Mutating an antibody Fv against a DUF6968 protein

The target is a DUF6968 domain-containing protein from Gammaproteobacteria: MMPKIEEVRDIIATRELVYISSSGEREKATIEIGKPYQIENEAYVCPYRVGSLSYEHIYGSVGIDSFQALELSLKTMEAELIYWVRKKGGSFEFLGEPGTGLEKNA

The starting Fv, numbered sequentially along its heavy (HC) and light (LC) chains: VH: EVQLLESGGGLVQPGGSLRLSCAASGFYFRLAYMAWVRQAPGKGLEWVSRILSIFNDIHYADSVKGRFTISRDNSKNTLYLQMNSLRAEDTAVYYCAGTDWPAINIVSGNLETYSDHWGQGTLVTVSS VL: DIQMTQSPSSLSASVGDRVTITCRASQSVDDYLAWYQQKPGKAPKLLIYKDIFLHTGVPSRFSGSGSGTEFSLTISGLQPDDFATYYCQQTKSDPYTFGQGTKVEIK

Folding the sequences together gives this model.
């Protein structure tokens, strides 16, 4: 098994969201994606974090190169945000509109 | 197009040995999660063994530990299952299955995956 | 090992029916659950991964729900192609165990 990652280093992109709890409380949420890095002679990991004060999930996708690791992490982070809403309730806003903006990704 | 093709099944006596092969094509074999899953006649699916190729990370079901060995040859894009000390209850169709884009949760260290590609299976019969 | 228990073991239904198959885990598997369809003499096919996500090419009449220890596969508007055996599989921790299967038959 891979060594565990406790934090995302070398952040290359971020997005700020508003998480609105089921009770209507609003808090800042962030998406942070880190620079893909090599973990084996031929493999790369792209780490990312989704979280707020009340929730945090750090994840990392493995790819054959840094491009693929990044691509896979972008796909999995959308799923993690969907999972957050399913588990905790509530909703997200991005730029004042419902959603995360990731729904437009192809 | 991805193809997984099993071979090496057949009839063998209890206590005997058999080696299964799974040839992969159209598949990024070096990074793959691959598994052997078996199905006894008229029964459900039973997970047998898996390998995460990038780390040579291997696990077995308790029912086969010490008797079966999963391995791979990256130069031939081939997965193997060496089955020793075979028993009547090992009679099944053996499927090679997996994905070449495994999801790995590097924070927890857990391999979180599912099989989007399956071979057609090879029958192993263990009978006197 | 995490035990996966499906119910019912079999069901009979007509084309157009809505059917629901359930899967219970002996401990939490979070959302790491997959559903497979298998027809006689054929290899299984992946339907749903990570609880709710349809695999490429799977019709939208299939849907997954649940979390933790309780999961469901729903087929809305059953079609002739859907008469098969369905398996859940937990994919959280080794060994990646399957449920015992649910056979969906023509009424």
């Amino acid at each position: 098994m891979m060594p565990k990652i406790e934090e995302v280093r070398d952040i290359i992109a971020t997005r700020e969201l508003v998480y609105i709890s089921s009770s209507g409380e609003r808090e800042k949420a962030t998406i942070e994606i880190g620079k893909p890095y090599q973990i084996e002679n031929e493999a790369y990991v792209c780490p990312y974090r989704v979280g707020s004060l009340s929730y945090e999930h750090i994840y990392g996708s493995v790819g054959i190169d840094s491009f693929q690791a990044l691509e896979l992490s972008l796909k999995t982070m959308e799923a993690e945000l969907i999972y957050w809403v399913r588990k905790k309730g509530g909703s997200f806003e991005f730029l004042g509109e419902p959603g995360t903006g990731l729904e437009k990704n192809a | 197009e991805v193809q997984l093709l099993e071979s090496g099944g057949g009839l063998v006596q209890p206590g005997g040995s058999l080696r299964l092969s799974c040839a992969a094509s159209g598949f990024y074999f070096r990074l793959a999660y691959m598994a052997w899953v078996r199905q006894a006649p008229g029964k459900g699916l039973e997970w047998v063994s898996r390998i995460l190729s990038i780390f040579n990370d291997i696990h077995y079901a308790d029912s086969v530990k010490g008797r079966f060995t999963i391995s791979r040859d990256n130069s031939k894009n081939t997965l193997y299952l060496q089955m020793n000390s075979l028993r009547a209850e090992d009679t099944a169709v053996y499927y090679c299955a997996g994905t070449d884009w495994p999801a790995i949760n590097i924070v927890s260290g857990n391999l979180e995956t599912y099989s989007d590609h399956w071979g057609q299976g090879t029958l192993v019969t263990v009978s006197s | 090992d995490i035990q996966m228990t499906q119910s019912p073991s079999s069901l009979s239904a007509s084309v157009g029916d809505r059917v629901t198959i359930t899967c219970r885990a002996s401990q939490s598997v979070d959302d790491y659950l997959a559903w497979y369809q298998q027809k006689p003499g054929k290899a299984p096919k992946l339907l749903i991964y990570k609880d709710i996500f349809l695999h490429t090419g799977v019709p939208s009449r299939f849907s997954g729900s649940g979390s933790g220890t309780e999961f469901s596969l729903t087929i809305s508007g059953l079609q002739p192609d859907d008469f098969a055996t369905y398996y859940c599989q937990q994919t959280k921790s080794d060994p990646y165990t399957f449920g015992q299967g649910t056979k969906v038959e023509i009424k």

All structures and binding effects here are computed predictions, not experimental measurements.

Is HC S108D predicted to weaken binding? No, binding looks unaffected. HC Ser108, in CDR-H3, has no lasting contact with the target, and aspartate only grazes target Lys4. The opposite charges form no salt bridge, and the starting design remains the incumbent, the best so far and the base for each new variant.

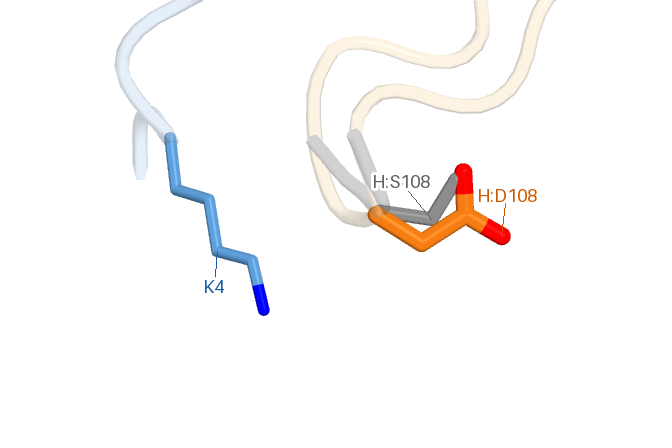
HC S108D beside target Lys4, with the old side chain gray, the new one orange and target residues blue. Throughout, dashed lines are the polar contacts of just the one model drawn; the text counts only contacts that most of the models share.

What happens to predicted affinity when HC S108R is introduced? It holds steady. Arginine, like serine, finds no stable partner on the target. Since either charge is tolerated, this side chain probably lies outside the working interface. The incumbent keeps serine.

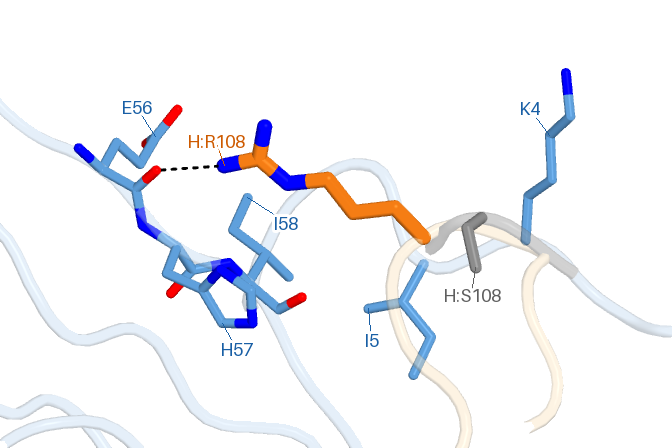
HC S108R with target Lys4, Glu56 and His57.

Consider HC V107A. Does it raise, lower or preserve modelled binding? It preserves it. In CDR-H3, HC Val107 rests against target Ile58, whereas the shorter alanine only brushes that residue and target Lys4 and Ile5. HC Leu111 meanwhile reaches target Met2, so the valine contact may be either minor or compensated. The mutation is not kept.

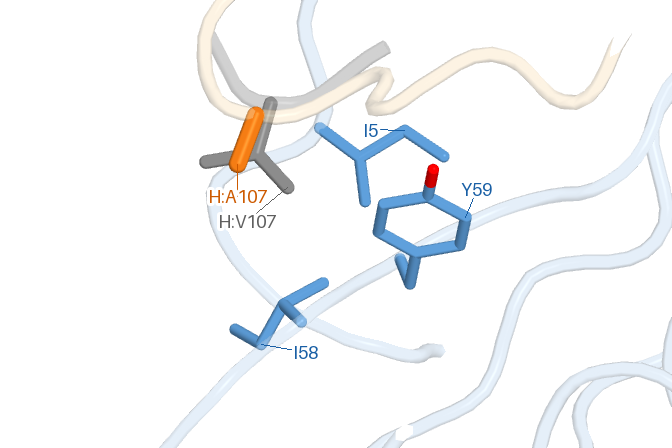
HC V107A with target Ile5, Ile58 and Tyr59.

How does HC P102L + HC A103V + LC I52V affect recognition of the target? Predicted recognition improves, and this variant becomes the incumbent. Neither of the old CDR-H3 residues holds a steady contact. Now HC Leu102 lies against target Val62 and forms a backbone hydrogen bond with it, while HC Val103 meets target Tyr59 and Thr76. In CDR-L2, LC Val52 keeps isoleucine's contact with target Arg86, adds a backbone hydrogen bond to it and touches target Tyr83.

The pose shifts too: HC Ile104 pairs its backbone with target Gly60, and LC Asp51 loses its salt bridge to target Arg86. Proline lacks a backbone NH, so replacing it plausibly helps CDR-H3 pair with the target's strand, though the gain cannot be assigned to any one mutation.

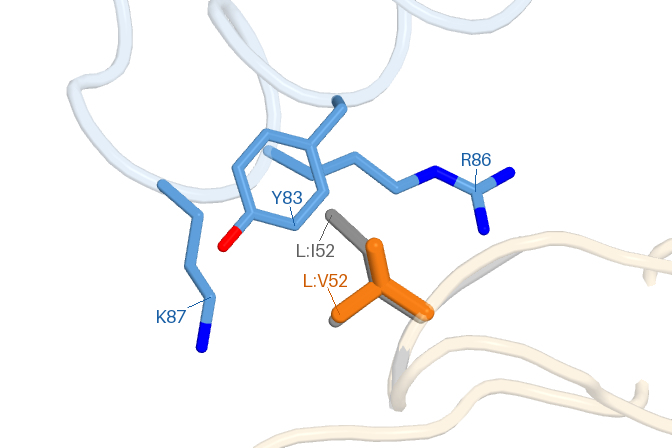
LC I52V with target Tyr83, Arg86 and Lys87, the old binder laid onto the new pose.

Is HC R30Q + HC I104T + HC N105R better, worse or the same as the incumbent? Worse, by prediction, so it is set aside. In CDR-H1, HC Arg30 hydrogen-bonds to the backbone of target Asn41 and leans on target Ile64; glutamine loses the bond and most of the packing. In CDR-H3, HC Thr104 keeps the backbone pairing but leaves target Met2. HC Arg105 stays on target Tyr59 and adds a salt bridge to target Glu80, which does not rescue the combination.

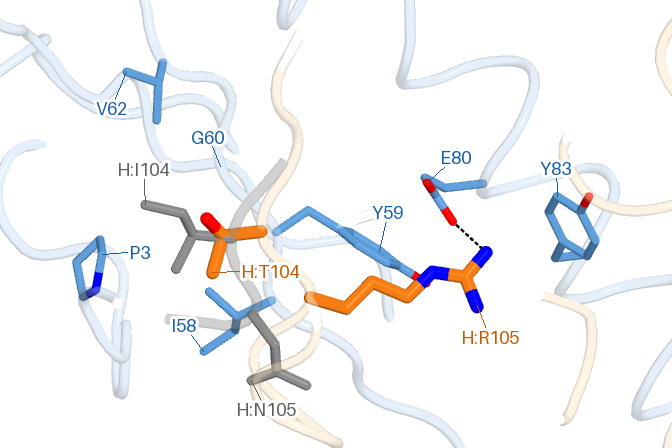
HC I104T + HC N105R with target Tyr59, Gly60 and Glu80.

Is HC L31I predicted to weaken binding? No, it strengthens it, and the mutation joins the incumbent. Leucine at this CDR-H1 position covers target Gly63 and Ile64, and isoleucine extends the contact to target Val62. Branching closer to the backbone seems to suit this nonpolar patch. Nearby, HC Tyr28 gains contact with target Ile64, and HC Ser53 gains a backbone hydrogen bond to target Asn41.

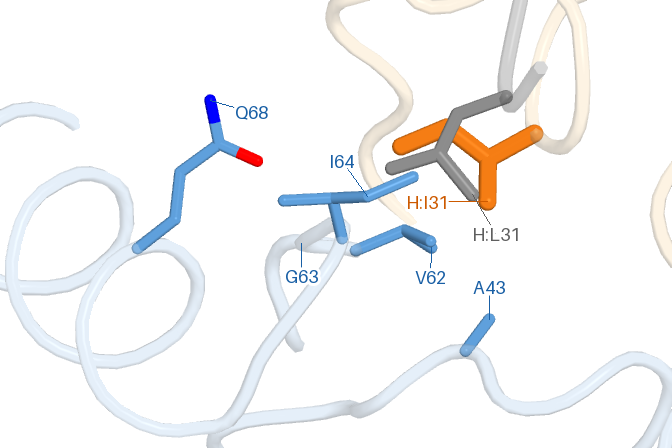
HC L31I with target Val62, Gly63 and Ile64.

What happens to affinity when HC I106E is introduced? Predicted affinity falls, and isoleucine stays. HC Ile106, in CDR-H3, nestles among target Ile5, Pro47, Ile58, Tyr59 and Gly60, pairing its backbone with Ile5 and Ile58. Glutamate retains only the backbone bond to Ile58 and turns to target His57, which it touches and hydrogen-bonds. The largely nonpolar site probably cannot accommodate a charge.

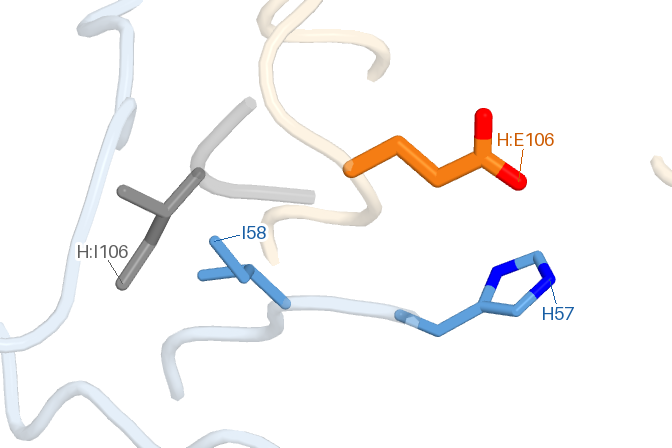
HC I106E with target His57 and Ile58, the old binder laid onto the new pose.

Consider HC I54G + HC L102G + HC I104V. Does it raise, lower or preserve modelled binding? It lowers it sharply, so the incumbent stands. HC Ile54 in CDR-H2, HC Leu102 and HC Ile104 all press on target Val62, and none of their replacements does. The backbone bonds to target Gly60 and Val62 survive, suggesting that strand pairing needs nonpolar packing around it. The glycines may also loosen their loops.

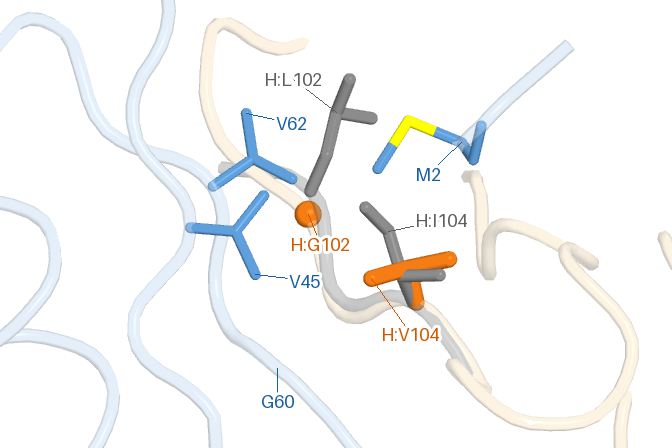
HC L102G + HC I104V with target Met2, Val45, Gly60 and Val62.

How well is the target recognised with HC F55G + HC G109L + LC D31N? Predicted recognition suffers badly, and the variant is dropped. In CDR-H2, HC Phe55 lies against target Met2 and Glu40, while glycine offers only a backbone hydrogen bond to Glu40. HC Leu109 in CDR-H3 skims the target, much as glycine does. In CDR-L1, LC Asn31 still touches target Tyr83 but lacks aspartate's hydrogen bond to it. Losing the aromatic ring is a likely cost, though it is not tested alone.

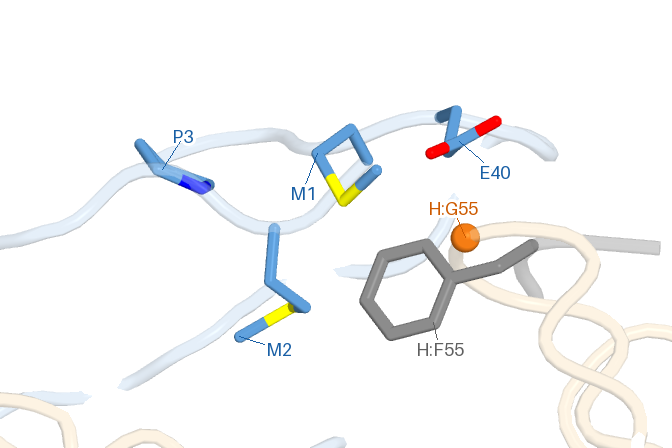
HC F55G with target Met1, Met2, Pro3 and Glu40.

Is HC I54Q + LC K50E + LC F53W better, worse or the same for binding? It is predicted to be worse and is not kept. HC Gln54 trades packing on target Val62 for a backbone hydrogen bond to target Asn41. In CDR-L2, LC Lys50 contacts target Tyr59 and Tyr83 and forms a salt bridge with target Glu80; glutamate gives these up and puts like charges together, which probably hurts. LC Trp53, in the same loop, touches the same helix residues as phenylalanine.

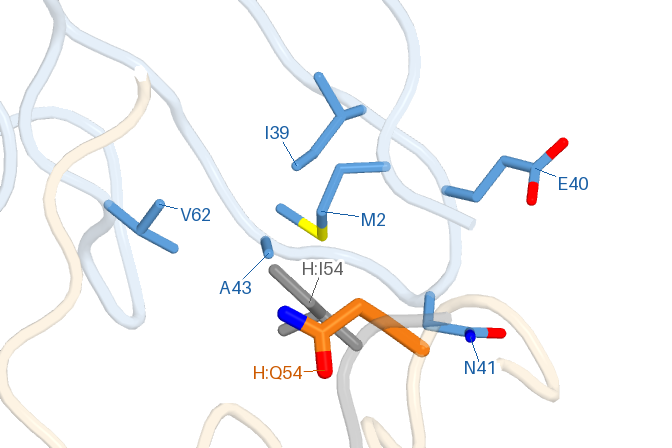
HC I54Q with target Glu40, Asn41 and Val62.

Is HC Y28S + HC N105F + LC F53Y expected to weaken binding? Yes, and the incumbent is unchanged. In CDR-H1, HC Ser28 stays on target Ile64 but replaces tyrosine's packing against target Gln68 with a hydrogen bond. HC Phe105 meets target Tyr59, as asparagine does. LC Tyr53 gains a hydrogen bond to target Glu80 and loses touch with target Ile82. The new polar bonds apparently fail to offset the other changes.

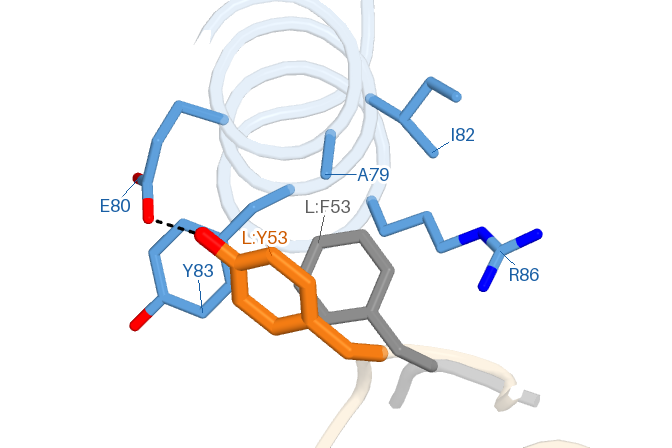
LC F53Y with target Ala79, Glu80, Ile82 and Tyr83.

What happens to predicted affinity with HC W101T + HC I104W + HC V107E? It holds steady, so these CDR-H3 mutations are not carried forward. HC Thr101 keeps tryptophan's contact with target Leu72 but not with Lys75. HC Trp104 leaves target Met2 while retaining target Val62 and the backbone pairing. HC Glu107 still rests on target Ile58, despite approaching the negative target Glu56. Preserved packing along the strand may explain this tolerance, although opposing effects could also cancel.

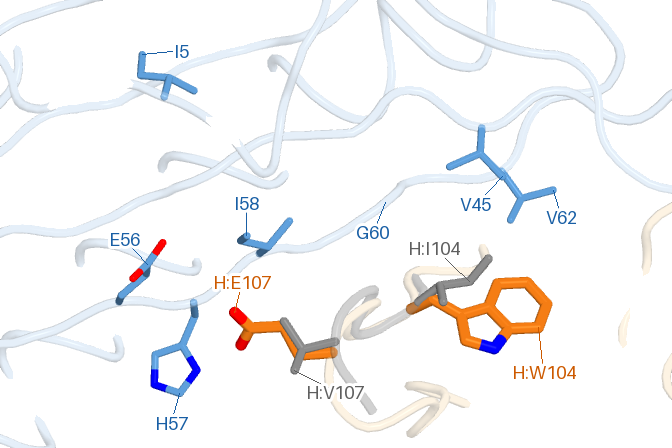
HC I104W + HC V107E with target Glu56, Ile58, Gly60 and Val62.

Consider HC L102T. Does it raise, lower or preserve computed binding? It lowers it, and leucine stays. Both residues touch target Val62 and pair with its backbone, and the only contact lost is elsewhere, between HC Phe55 and target Glu40. The contacts therefore explain little, but the smaller, more polar threonine may cover the target's valine less well.

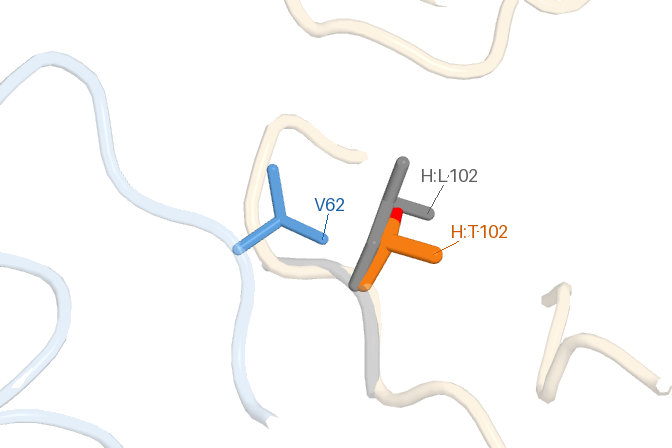
HC L102T with target Val62.

What does HC N105F alone do to recognition? Predicted recognition suffers greatly, so asparagine remains. Either side chain lies against target Tyr59, but with phenylalanine, HC Ile104 slips from target Met2 to Pro3, and HC Ile106 loses target Pro47 and Gly60. The bulky ring may displace its neighbours. Consistent with this, the earlier variants with arginine or phenylalanine here also lose the Pro47 contact.

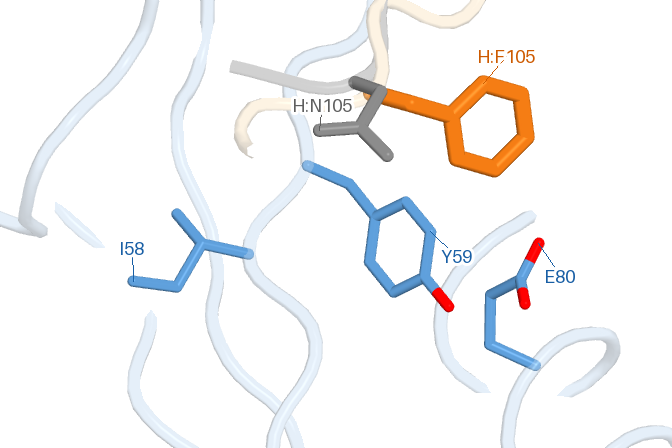
HC N105F with target Ile58, Tyr59 and Glu80.

Is HC R30H + HC L102Y + LC D31V better, worse or the same as the incumbent? Far worse, by prediction, and it is discarded. HC His30 hardly reaches target Asn41, whereas arginine bonds to the backbone of target Asn41 and Glu42. HC Tyr102 touches target Val62 without leucine's backbone pairing, and LC Val31 touches target Tyr83 without aspartate's hydrogen bond. Each site loses hydrogen bonding, so the cost may be shared.

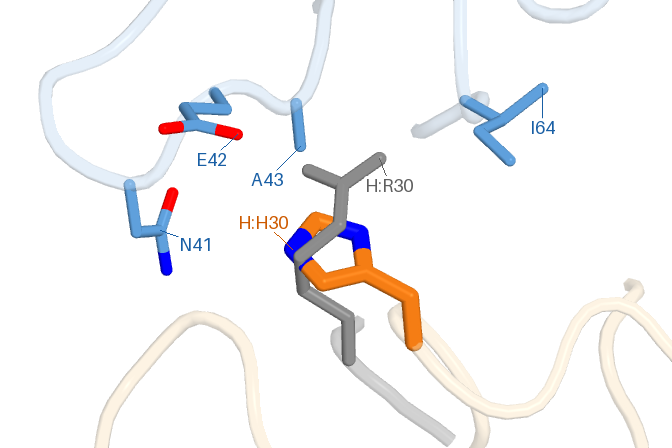
HC R30H with target Asn41, Glu42 and Ile64.

Is HC R30Y predicted to weaken binding? Yes, severely, and arginine is retained. Tyrosine makes no lasting contact, giving up arginine's bonds to the backbone of target Asn41 and Glu42 and its packing against target Ile64. HC Ser53 and HC Phe55 also let go of target Asn41 and Glu40, respectively. Arginine's reach and hydrogen-bond donors appear to anchor this region in a way that glutamine, histidine and tyrosine do not.

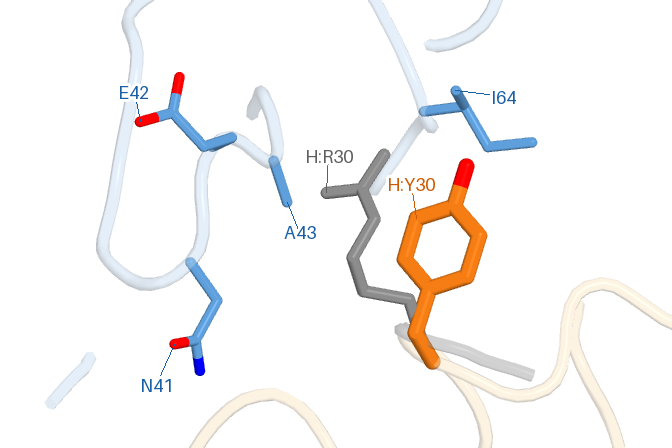
HC R30Y with target Asn41, Glu42 and Ile64.

What happens to affinity when LC F53L is introduced? Predicted affinity rises greatly, and the variant becomes the incumbent. Leucine sits against the same helix residues as phenylalanine, target Ala79, Ile82 and Tyr83, so the contacts do not account for the gain. A smaller, flexible side chain may fit the helix more closely. That would agree with the poorer tryptophan and tyrosine variants, though both carry other mutations.

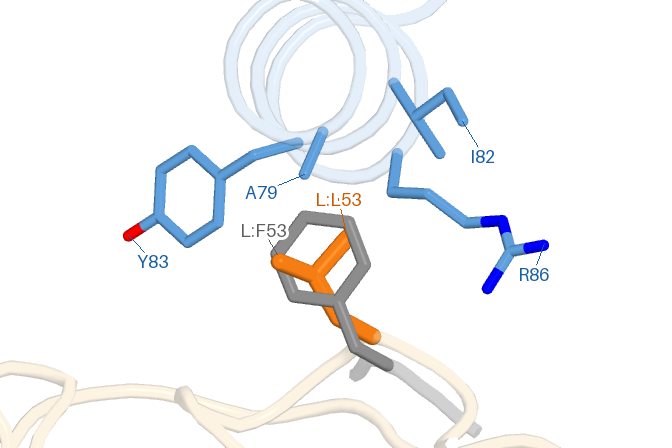
LC F53L with target Ala79, Ile82, Tyr83 and Arg86.

The best design overall carries HC L31I + HC P102L + HC A103V + LC I52V + LC F53L. Its interface is modelled with confidence, and it is predicted to bind far better than the start.

Its sequence is: VH: EVQLLESGGGLVQPGGSLRLSCAASGFYFRIAYMAWVRQAPGKGLEWVSRILSIFNDIHYADSVKGRFTISRDNSKNTLYLQMNSLRAEDTAVYYCAGTDWLVINIVSGNLETYSDHWGQGTLVTVSS VL: DIQMTQSPSSLSASVGDRVTITCRASQSVDDYLAWYQQKPGKAPKLLIYKDVLLHTGVPSRFSGSGSGTEFSLTISGLQPDDFATYYCQQTKSDPYTFGQGTKVEIK

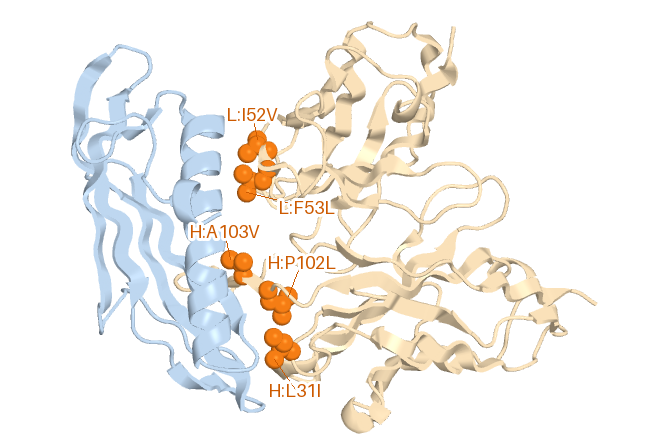
The final complex, with the target pale blue, the binder pale orange and side chains that differ from the start as orange spheres.

Against this target, the predictions favor a CDR-H3 that pairs its backbone with the strand from target Ile58 to Val62 and covers it with nonpolar side chains. HC Leu102 and HC Ile106 have the clearest support, with HC Val103 alongside and a compact HC Asn105 between them. HC Ile31, HC Ile54 and a large nonpolar residue at HC 104 complete the cover around target Val62. HC Arg30 supplies hydrogen bonds to the backbone of target Asn41 and Glu42, and HC Phe55 lays a ring against target Met2 and Glu40. On the target's helix, the predictions favor aliphatic LC Leu53, and they are consistent with a small nonpolar LC Val52, a positive LC Lys50 facing target Glu80 and LC Asp31 bonding to target Tyr83.

HC 107 and HC 108 tolerate the changes tried, without predicted benefit. The predictions disfavor a negative charge at HC 106, bulk at HC 105, a small or polar residue at HC 102 and replacement of HC Arg30. Combined mutations also caution against glycine in place of packing side chains and an acidic residue at LC 50.